Mutating a nanobody against Streptococcus ferrochelatase

The target, Streptococcus ferrochelatase (possibly a single domain): MKKAILMMTFGSPEEISFEGVAEFFTNIRRGVRPQDHEIQTLYDNYIRIGGTPLQRITREEVNLVKERVGEEYGIYFANKFSRPFIPDVIKQMETDGVEECICLILEPHYS

The starting nanobody: QVQLQESGGGLVQPGGSLRLSCAASGTGSNIILMGWYRQAPGKERELVASIYRDIYTDYAESVEGRFTISRDNVKNTLYLQMNSLKPEDTAMYYCRDEMTESWGQGTQVTVSS

Predicted complex (target, then binder):
């Protein structure tokens, strides 16, 4: 019997670029792309704050979970609004033969 | 789980103003994307306004220019300032945490002469 932990976050732009920000906020808006001036403002904000540390923080948290539970659980990671998307990761878990899953929501703190 | 509690609804005349509040609490209450929804009798619940962190807001066309969504991260509270209220704004108003898909219990807004 294969067990897994699925760790989930809100997500972030996959890259800090005009189109990366556009794609992320289109996902947040359920498929409705923001106006170009809104995308530019959001992009400028990401540049001003030095990008987003979400991927690094998430990787650190995944590693800490692996240390706590050992190698007995498969660890999976997914995002609600950016790749890898939760439904896609669930399909991969099914293909991998996962039969039981513990789901955790990660909410990293940063301003 | 995130717990949401709306307040600030009431009865108001057309052209009046109200400010709704939504207090968020509980584990995972680091709110990232929040929305205000409303549901009039016999209608489906509809998105009124949403806010991502403190940098992006979006509004339904029917309320743009009249309603303002905001939040206070220290109090972990979401607000909806409603100005120039019209009878068609009469509805139960709900806040929602879009990550967890948690709903508040709602607060009634009634606009009547």
């Amino acid at each position: 019997m294969k067990k897994a932990i699925l760790m989930m976050t809100f997500g972030s732009p996959e890259e800090i670029s005009f189109e990366g920000v556009a794609e992320f906020f289109t996902n947040i808006r359920r498929g409705v792309r923001p106006q170009d001036h809104e995308i530019q403002t959001l992009y400028d904000n990401y540049i001003r704050i030095g990008g987003t540390p979400l991927q690094r923080i998430t990787r650190e948290e995944v590693n800490l979970v692996k240390e706590r539970v050992g190698e007995e659980y498969g660890i999976y990671f997914a995002n609600k609004f950016s790749r890898p998307f939760i439904p896609d990761v669930i399909k991969q878990m099914e293909t991998d033969g996962v039969e039981e899953c513990i789901c955790l929501i990660l909410e990293p703190h940063y301003s | 789980q995130v717990q949401l509690q709306e307040s600030g609804g009431g009865l108001v005349q057309p052209g009046g103003s109200l400010r709704l509040s939504c207090a968020a609490s509980g584990t995972g209450s680091n709110i990232i994307l929040m929305g205000w929804y409303r549901q009039a009798p016999g209608k489906e619940r509809e998105l009124v306004a949403s806010i991502y962190r403190d940098i992006y807001t979006d509004y339904a066309e029917s309320v743009e220019g009249r309603f303002t969504i905001s939040r206070d991260n220290v109090k972990n509270t979401l607000y909806l300032q409603m100005n120039s209220l019209k009878p068609e704004d009469t509805a139960m108003y709900y806040c929602r945490d879009e990550m967890t898909e948690s709903w508040g219990q709602g607060t009634q807004v009634t606009v009547s002469s």

The site combines hydrophobic target residues, including F10, F25, I28, L42 and F81, with charged ones such as R29, R30, K80 and E107. The nanobody starts with CDR1 against target F10, CDR2 against the helices bearing F25 and L42, and CDR3 beside R30 and K80. Numbering is sequential along each chain and follows no antibody scheme.

All structures and outcomes here come from computation, with no experiment behind them. Each candidate is built from the best design so far and compared with it, and its mutations carry forward only where stated.

Candidate 1. Is binding up, down or flat after N30L/I55L/Y56S?

Prediction: Down, by a lot. No reliable pose emerges. Binder Y56 had lain against target F25, R29, E38 and L42, and serine is probably too small to cover that surface. Leucine at binder position 30 also cannot supply a side-chain hydrogen bond to target H109, so the blame may be shared.

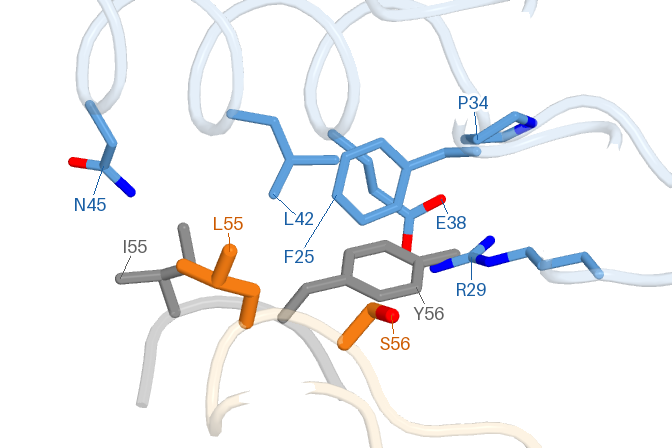
Y56S and I55L near target F25, R29, E38 and L42, with old side chains gray, new ones orange and target residues blue. These views use one predicted model apiece and draw its polar contacts as dashes; the text goes by what most predictions agree on, which may be fewer bonds.

Candidate 2. What does I32R/E101D do to the interaction with the target?

Prediction: It tightens the interaction, and both mutations carry forward. Binder I32 rested on target F10, whereas R32 only grazes F10 and E107. D101 keeps the salt bridge to target K80. The benefit may be indirect: some contacts are lost, but binder I55 gains a backbone hydrogen bond to target N45 and binder M99 reaches target M8.

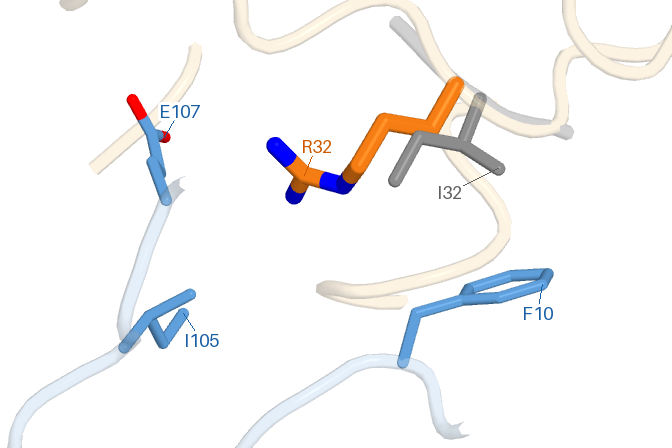
I32R beside target F10, I105 and E107.

Candidate 3. Which label fits R32A/Y52H/M99T/D101N: beneficial, detrimental or neutral?

Prediction: Strongly detrimental. The nanobody cannot be placed with confidence. Binder Y52 had covered target F10 and F25, while M99 reached target M8, T9, F10, K80 and I105. Smaller, more polar replacements plausibly underfill both patches, and N101 lacks the charge to pair with target K80.

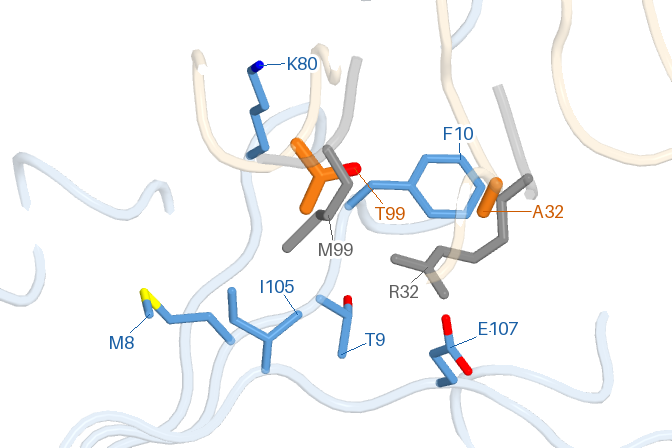
M99T and R32A near target M8, F10, K80 and E107.

Candidate 4. Is L33R/Y56F/R96Q/D101N neutral as far as binding goes?

Prediction: No, it is very detrimental. With no dependable pose, the cause is uncertain. L33R puts a charge where leucine met hydrophobic target F10 and I28, and D101N gives up the salt bridge to target K80. These costs may outweigh any relief from removing binder R96's positive charge near target R30.

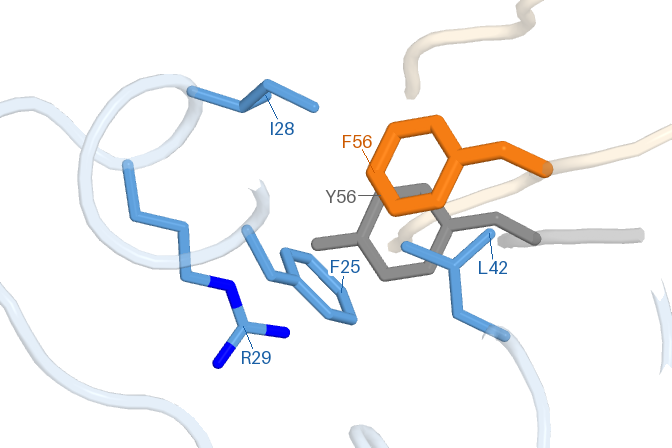
Y56F beside target F25, I28, R29 and L42.

Candidate 5. Is binding better after T27V/Y52Q/Y56A, or not?

Prediction: It is much worse. The pose shifts, and binder position 52 trades target F10 and F25 for I28 and F81. A56 merely brushes target I28 and R29, where tyrosine covered F25 and L42. Losing both rings is the likely cause, since binder position 27 makes no lasting contact either way.

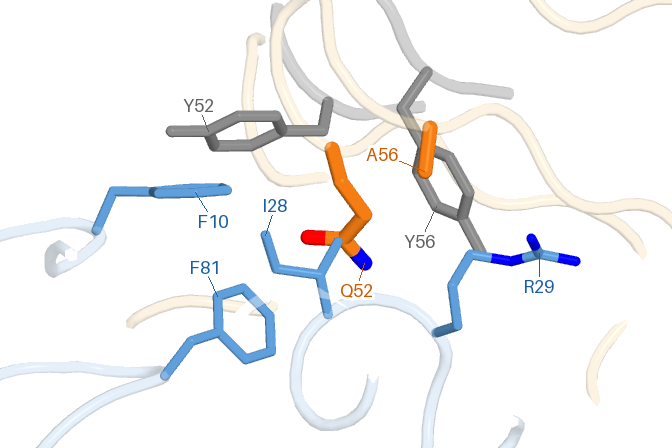
Y52Q and Y56A near target F10, I28, R29 and F81.

Candidate 6. Does binding go up, go down or stay flat with L33I/I55S?

Prediction: Sharply down. No convincing complex forms. Isoleucine branches closer to the backbone than leucine and may fit target F10 and I28 poorly, while serine offers less surface to target N45 and Y46.

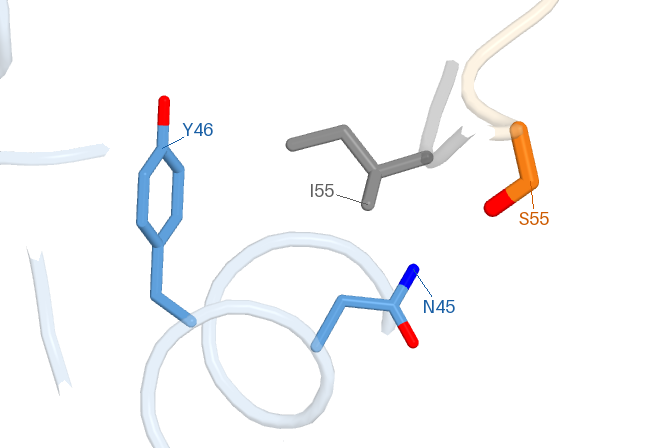
I55S beside target N45 and Y46.

Candidate 7. How does L33F/Y52I/I55L affect the interaction?

Prediction: It holds about level, and the candidate is set aside. Binder F33 keeps target F10 and trades I28 for E107. Binder I52 takes up target I28 in place of F10 and F25, and L55 adds target I49. The hydrophobic residues seem to compensate for one another.

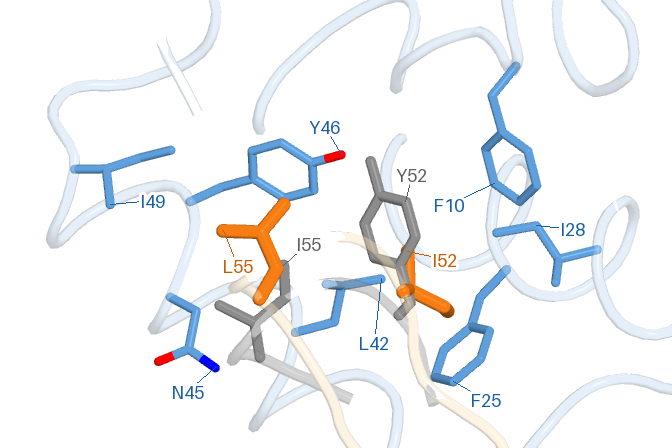
I55L and Y52I among target F10, F25, I28, Y46 and I49.

Candidate 8. Is I55L/D101W beneficial, detrimental or neutral?

Prediction: Highly detrimental. The pose is left unresolved. I55L was tolerated in candidate 7, though in different company, so suspicion falls on D101W, which replaces the acid paired with target K80 by a bulky, uncharged ring.

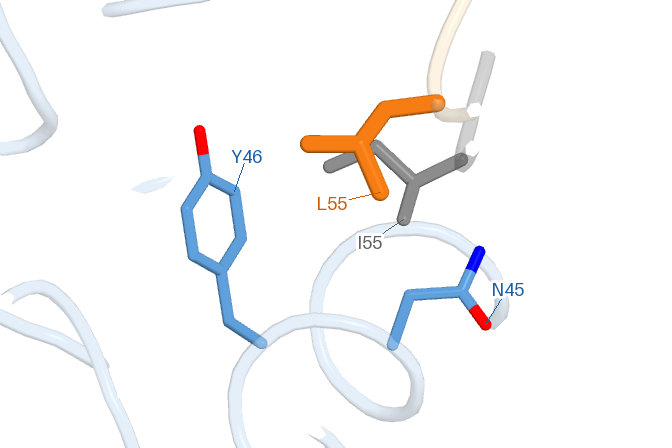
I55L beside target N45 and Y46.

Candidate 9. Is Y52F/R53E/T100N/D101N a neutral change for binding?

Prediction: No, it is detrimental. Binder F52 adds target I28 and L42, but N101 reduces the salt bridge with target K80 to a hydrogen bond. Binder E53 loses arginine's faint contacts, I55 leaves target N45 and Y46, and position 100 still only skims target I105. The losses apparently outweigh the extra packing.

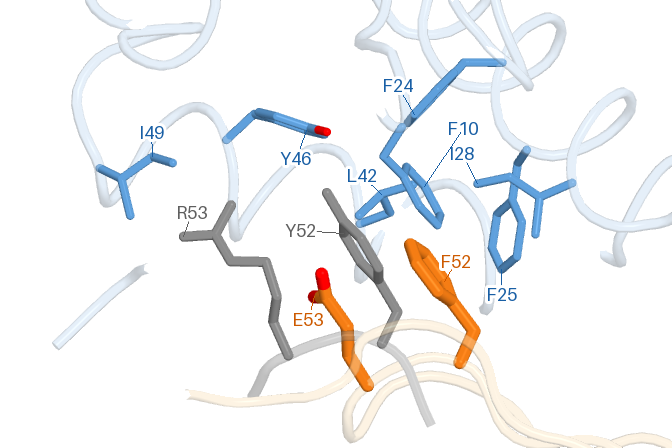
Y52F and R53E near target F10, F25, I28, L42 and I49.

Candidate 10. Does G28A/N30S/Y52F/Y56F improve binding, or not?

Prediction: It does, and all four mutations are kept. Binder F52 adds target I28 to F10 and F25. F56 gives up the hydrogen bond to target R29 but lies against F25, R29, P34, E38 and L42. Binder A28 and S30 touch target E107 only lightly. Shedding the hydroxyls may let both rings settle onto the hydrophobic surface, though neither change is tested alone.

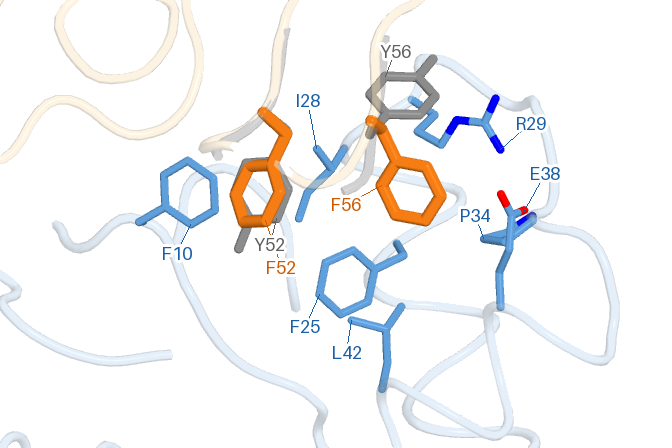
Y56F and Y52F among target F10, F25, I28, R29 and L42.

Candidate 11. Up, down or flat: where does I55T/M99F/D101E take binding?

Prediction: Up, making this the best design so far. Binder M99 had been contacting target M8, T9 and F10, whereas F99 spans T9, F10, K80 and I105, a patch that may suit a broad ring. E101 retains the salt bridge to target K80. Binder T55 lets go of target L42, which binder F52 and R53 pick up.

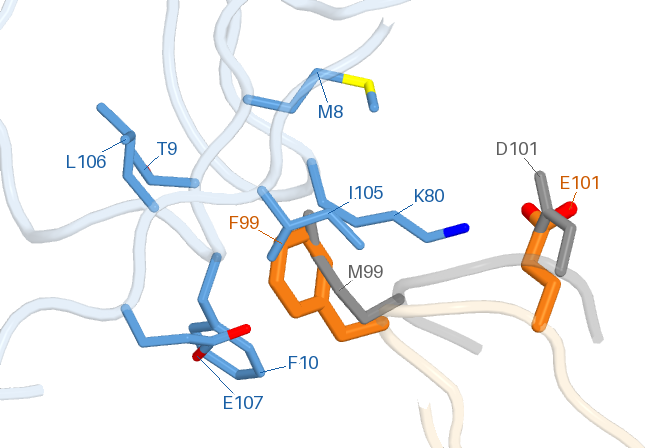
M99F and D101E near target T9, F10, K80 and I105.

Candidate 12. What happens to the interaction with L33I/F99E?

Prediction: It loosens greatly. No trustworthy pose remains. Glutamate brings a charge to the ring's place beside target F10 and I105, probably a poor trade even with K80 nearby. L33I may also disturb packing against target F10, I28 and F81.

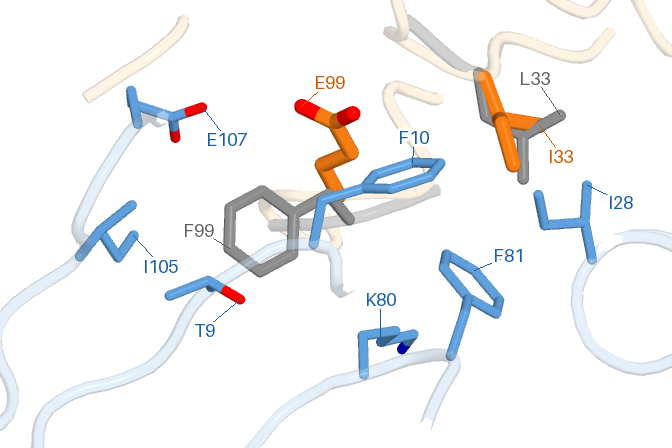
F99E and L33I near target F10, I28, K80, F81 and I105.

Candidate 13. Should R32H/L33N/E98W be called beneficial, detrimental or neutral?

Prediction: Severely detrimental. The nanobody has no clear placement. In the best design so far, R32 rests on target F10, forms a salt bridge with E107 and hydrogen-bonds to S111, which the shorter, mostly neutral histidine is unlikely to match. L33N makes a hydrophobic contact polar, and E98W removes the acid paired with target R30.

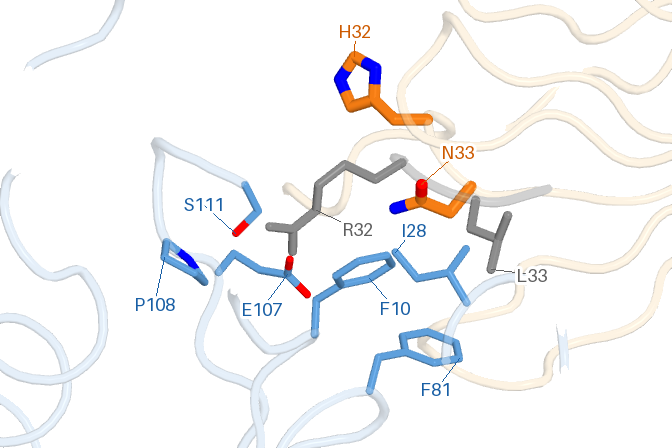
R32H and L33N near target F10, I28, F81, E107 and S111.

Candidate 14. As far as binding goes, is F52Y/R53K neutral?

Prediction: No, it is detrimental. Both binder positions lose target L42: Y52 keeps target F10, F25 and I28, while K53 just grazes target S111. A new salt bridge from binder D58 to target R29 does not appear to make up for the lost packing.

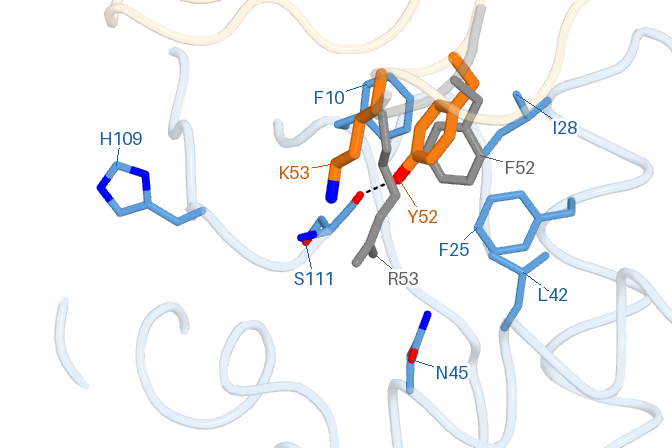
F52Y and R53K near target F10, F25, I28, L42 and S111.

Candidate 15. Is binding any better with R32I/M34W/T57A/D58E?

Prediction: No, it is far worse. No credible pose is found. Isoleucine cannot reproduce arginine's polar links to target E107 and S111. Binder M34 had no stable target contact, so tryptophan there might instead strain the nanobody itself. The effects of T57A and D58E, near target R29, are unclear.

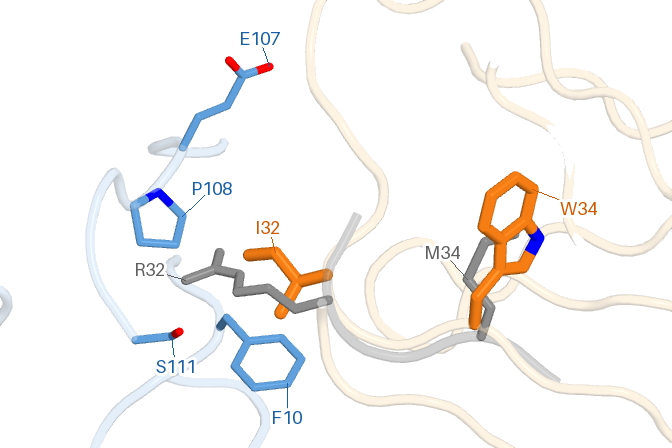
R32I and M34W with target F10, E107, P108 and S111.

Candidate 16. After R32Y/F52V/F99N, is binding up, down or flat?

Prediction: Far down. The modelled complex is unreliable. All three original side chains touched target F10, so shrinking two rings probably uncovers much of that patch. Tyrosine also lacks the charge to pair with target E107.

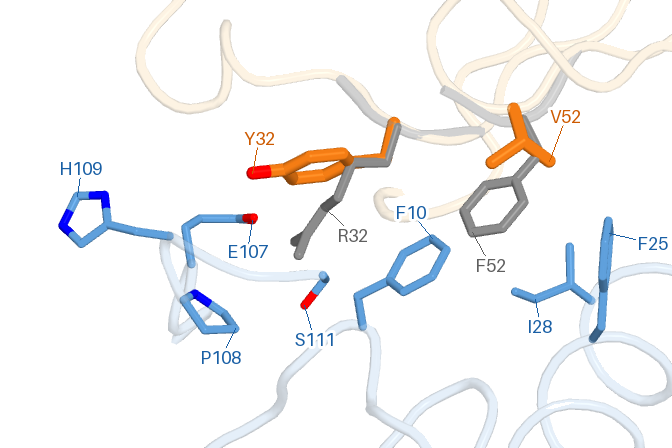
F52V and R32Y near target F10, F25, I28 and E107.

Candidate 17. What does A28G/R32I/F56E/F99M do to the interaction?

Prediction: It loosens it greatly. The nanobody adopts a different pose, with I32 on target T41 and M99 on target L42, N45 and Y46, both having left F10. Binder E56 hydrogen-bonds to target H37 but sits near the like charge of target E38. The other three mutations restore starting residues, which makes F56E the leading suspect.

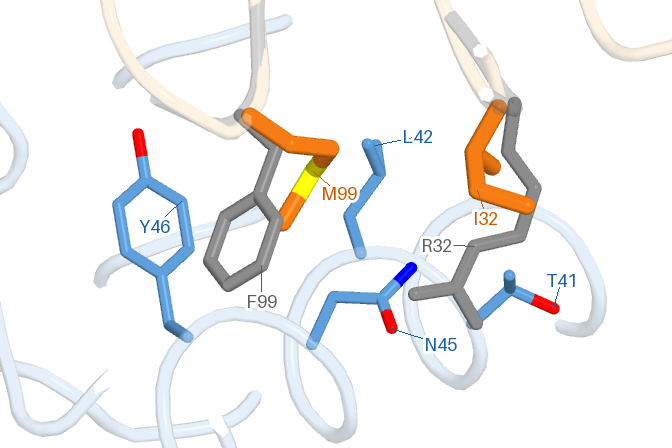
F99M and R32I with target T41, L42, N45 and Y46.

Candidate 18. Beneficial, detrimental or neutral: which describes R32Y/F52N?

Prediction: Detrimental, by a wide margin. No pose is well supported. Small, polar asparagine seems ill suited to replace a ring lying against target F10, F25, I28 and L42, and R32Y again forfeits the salt bridge to target E107.

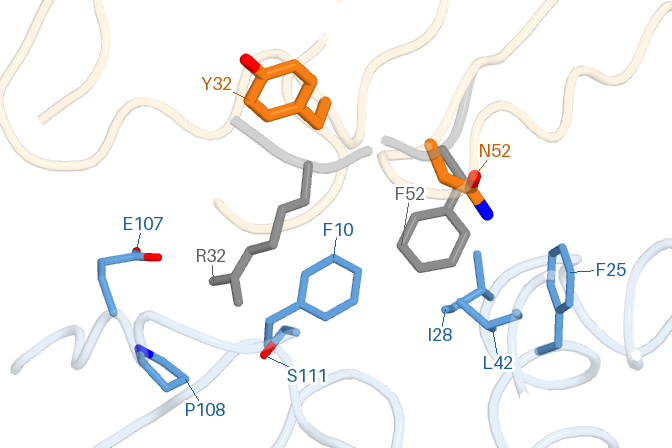
R32Y and F52N near target F10, F25, I28, L42 and E107.

Candidate 19. Is L33V/F56L/F99M/E101D neutral for binding?

Prediction: No, it is heavily detrimental. The placement becomes uncertain although every mutation is conservative. Binder M99 and D101 both served in earlier best designs, so the likelier causes are the smaller V33 and L56, which may fall short of target I28 and F25, respectively.

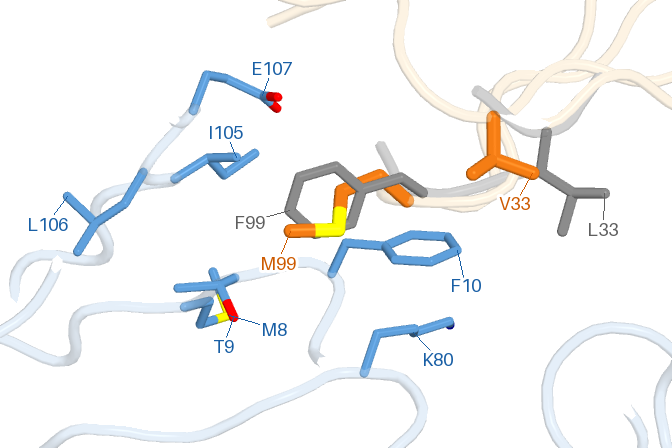
F99M and L33V with target T9, F10, K80 and I105.

The best design overall is candidate 11: QVQLQESGGGLVQPGGSLRLSCAASGTASSIRLMGWYRQAPGKERELVASIFRDTFTDYAESVEGRFTISRDNVKNTLYLQMNSLKPEDTAMYYCRDEFTESWGQGTQVTVSS

It carries G28A/N30S/I32R/Y52F/I55T/Y56F/M99F, with position 101 back at its original glutamate. Its predicted binding is far better than that of the starting nanobody, and its modelled interface is moderately confident.

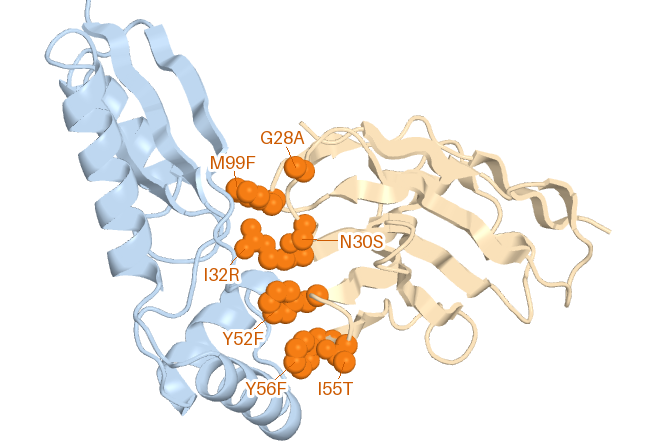
The whole final complex, with the target pale blue, the binder pale orange and side chains that differ from the start as orange spheres.

The predictions favor broad hydrophobic coverage of this target, carried by binder positions 33, 52, 56 and 99. Leucine at 33 meets target F10, I28 and F81. Phenylalanine is favored at the other three: at 52 against target F10, F25, I28 and L42, at 56 against F25, E38, T41 and L42, and at 99 against T9, F10, K80 and I105. There is some latitude, since binder F33, I52 and L55 together hold about level.

Around that core, the predictions favor complementary charges: arginine at binder position 32 for target E107, glutamate at 98 for target R30, and either acid at 101 for target K80. They disfavor candidates that put small, polar or charged side chains at the four core positions, isoleucine or valine at 33, or uncharged residues in place of those salt bridges. Because every candidate changes several residues at once, each of these preferences is inferred from combinations.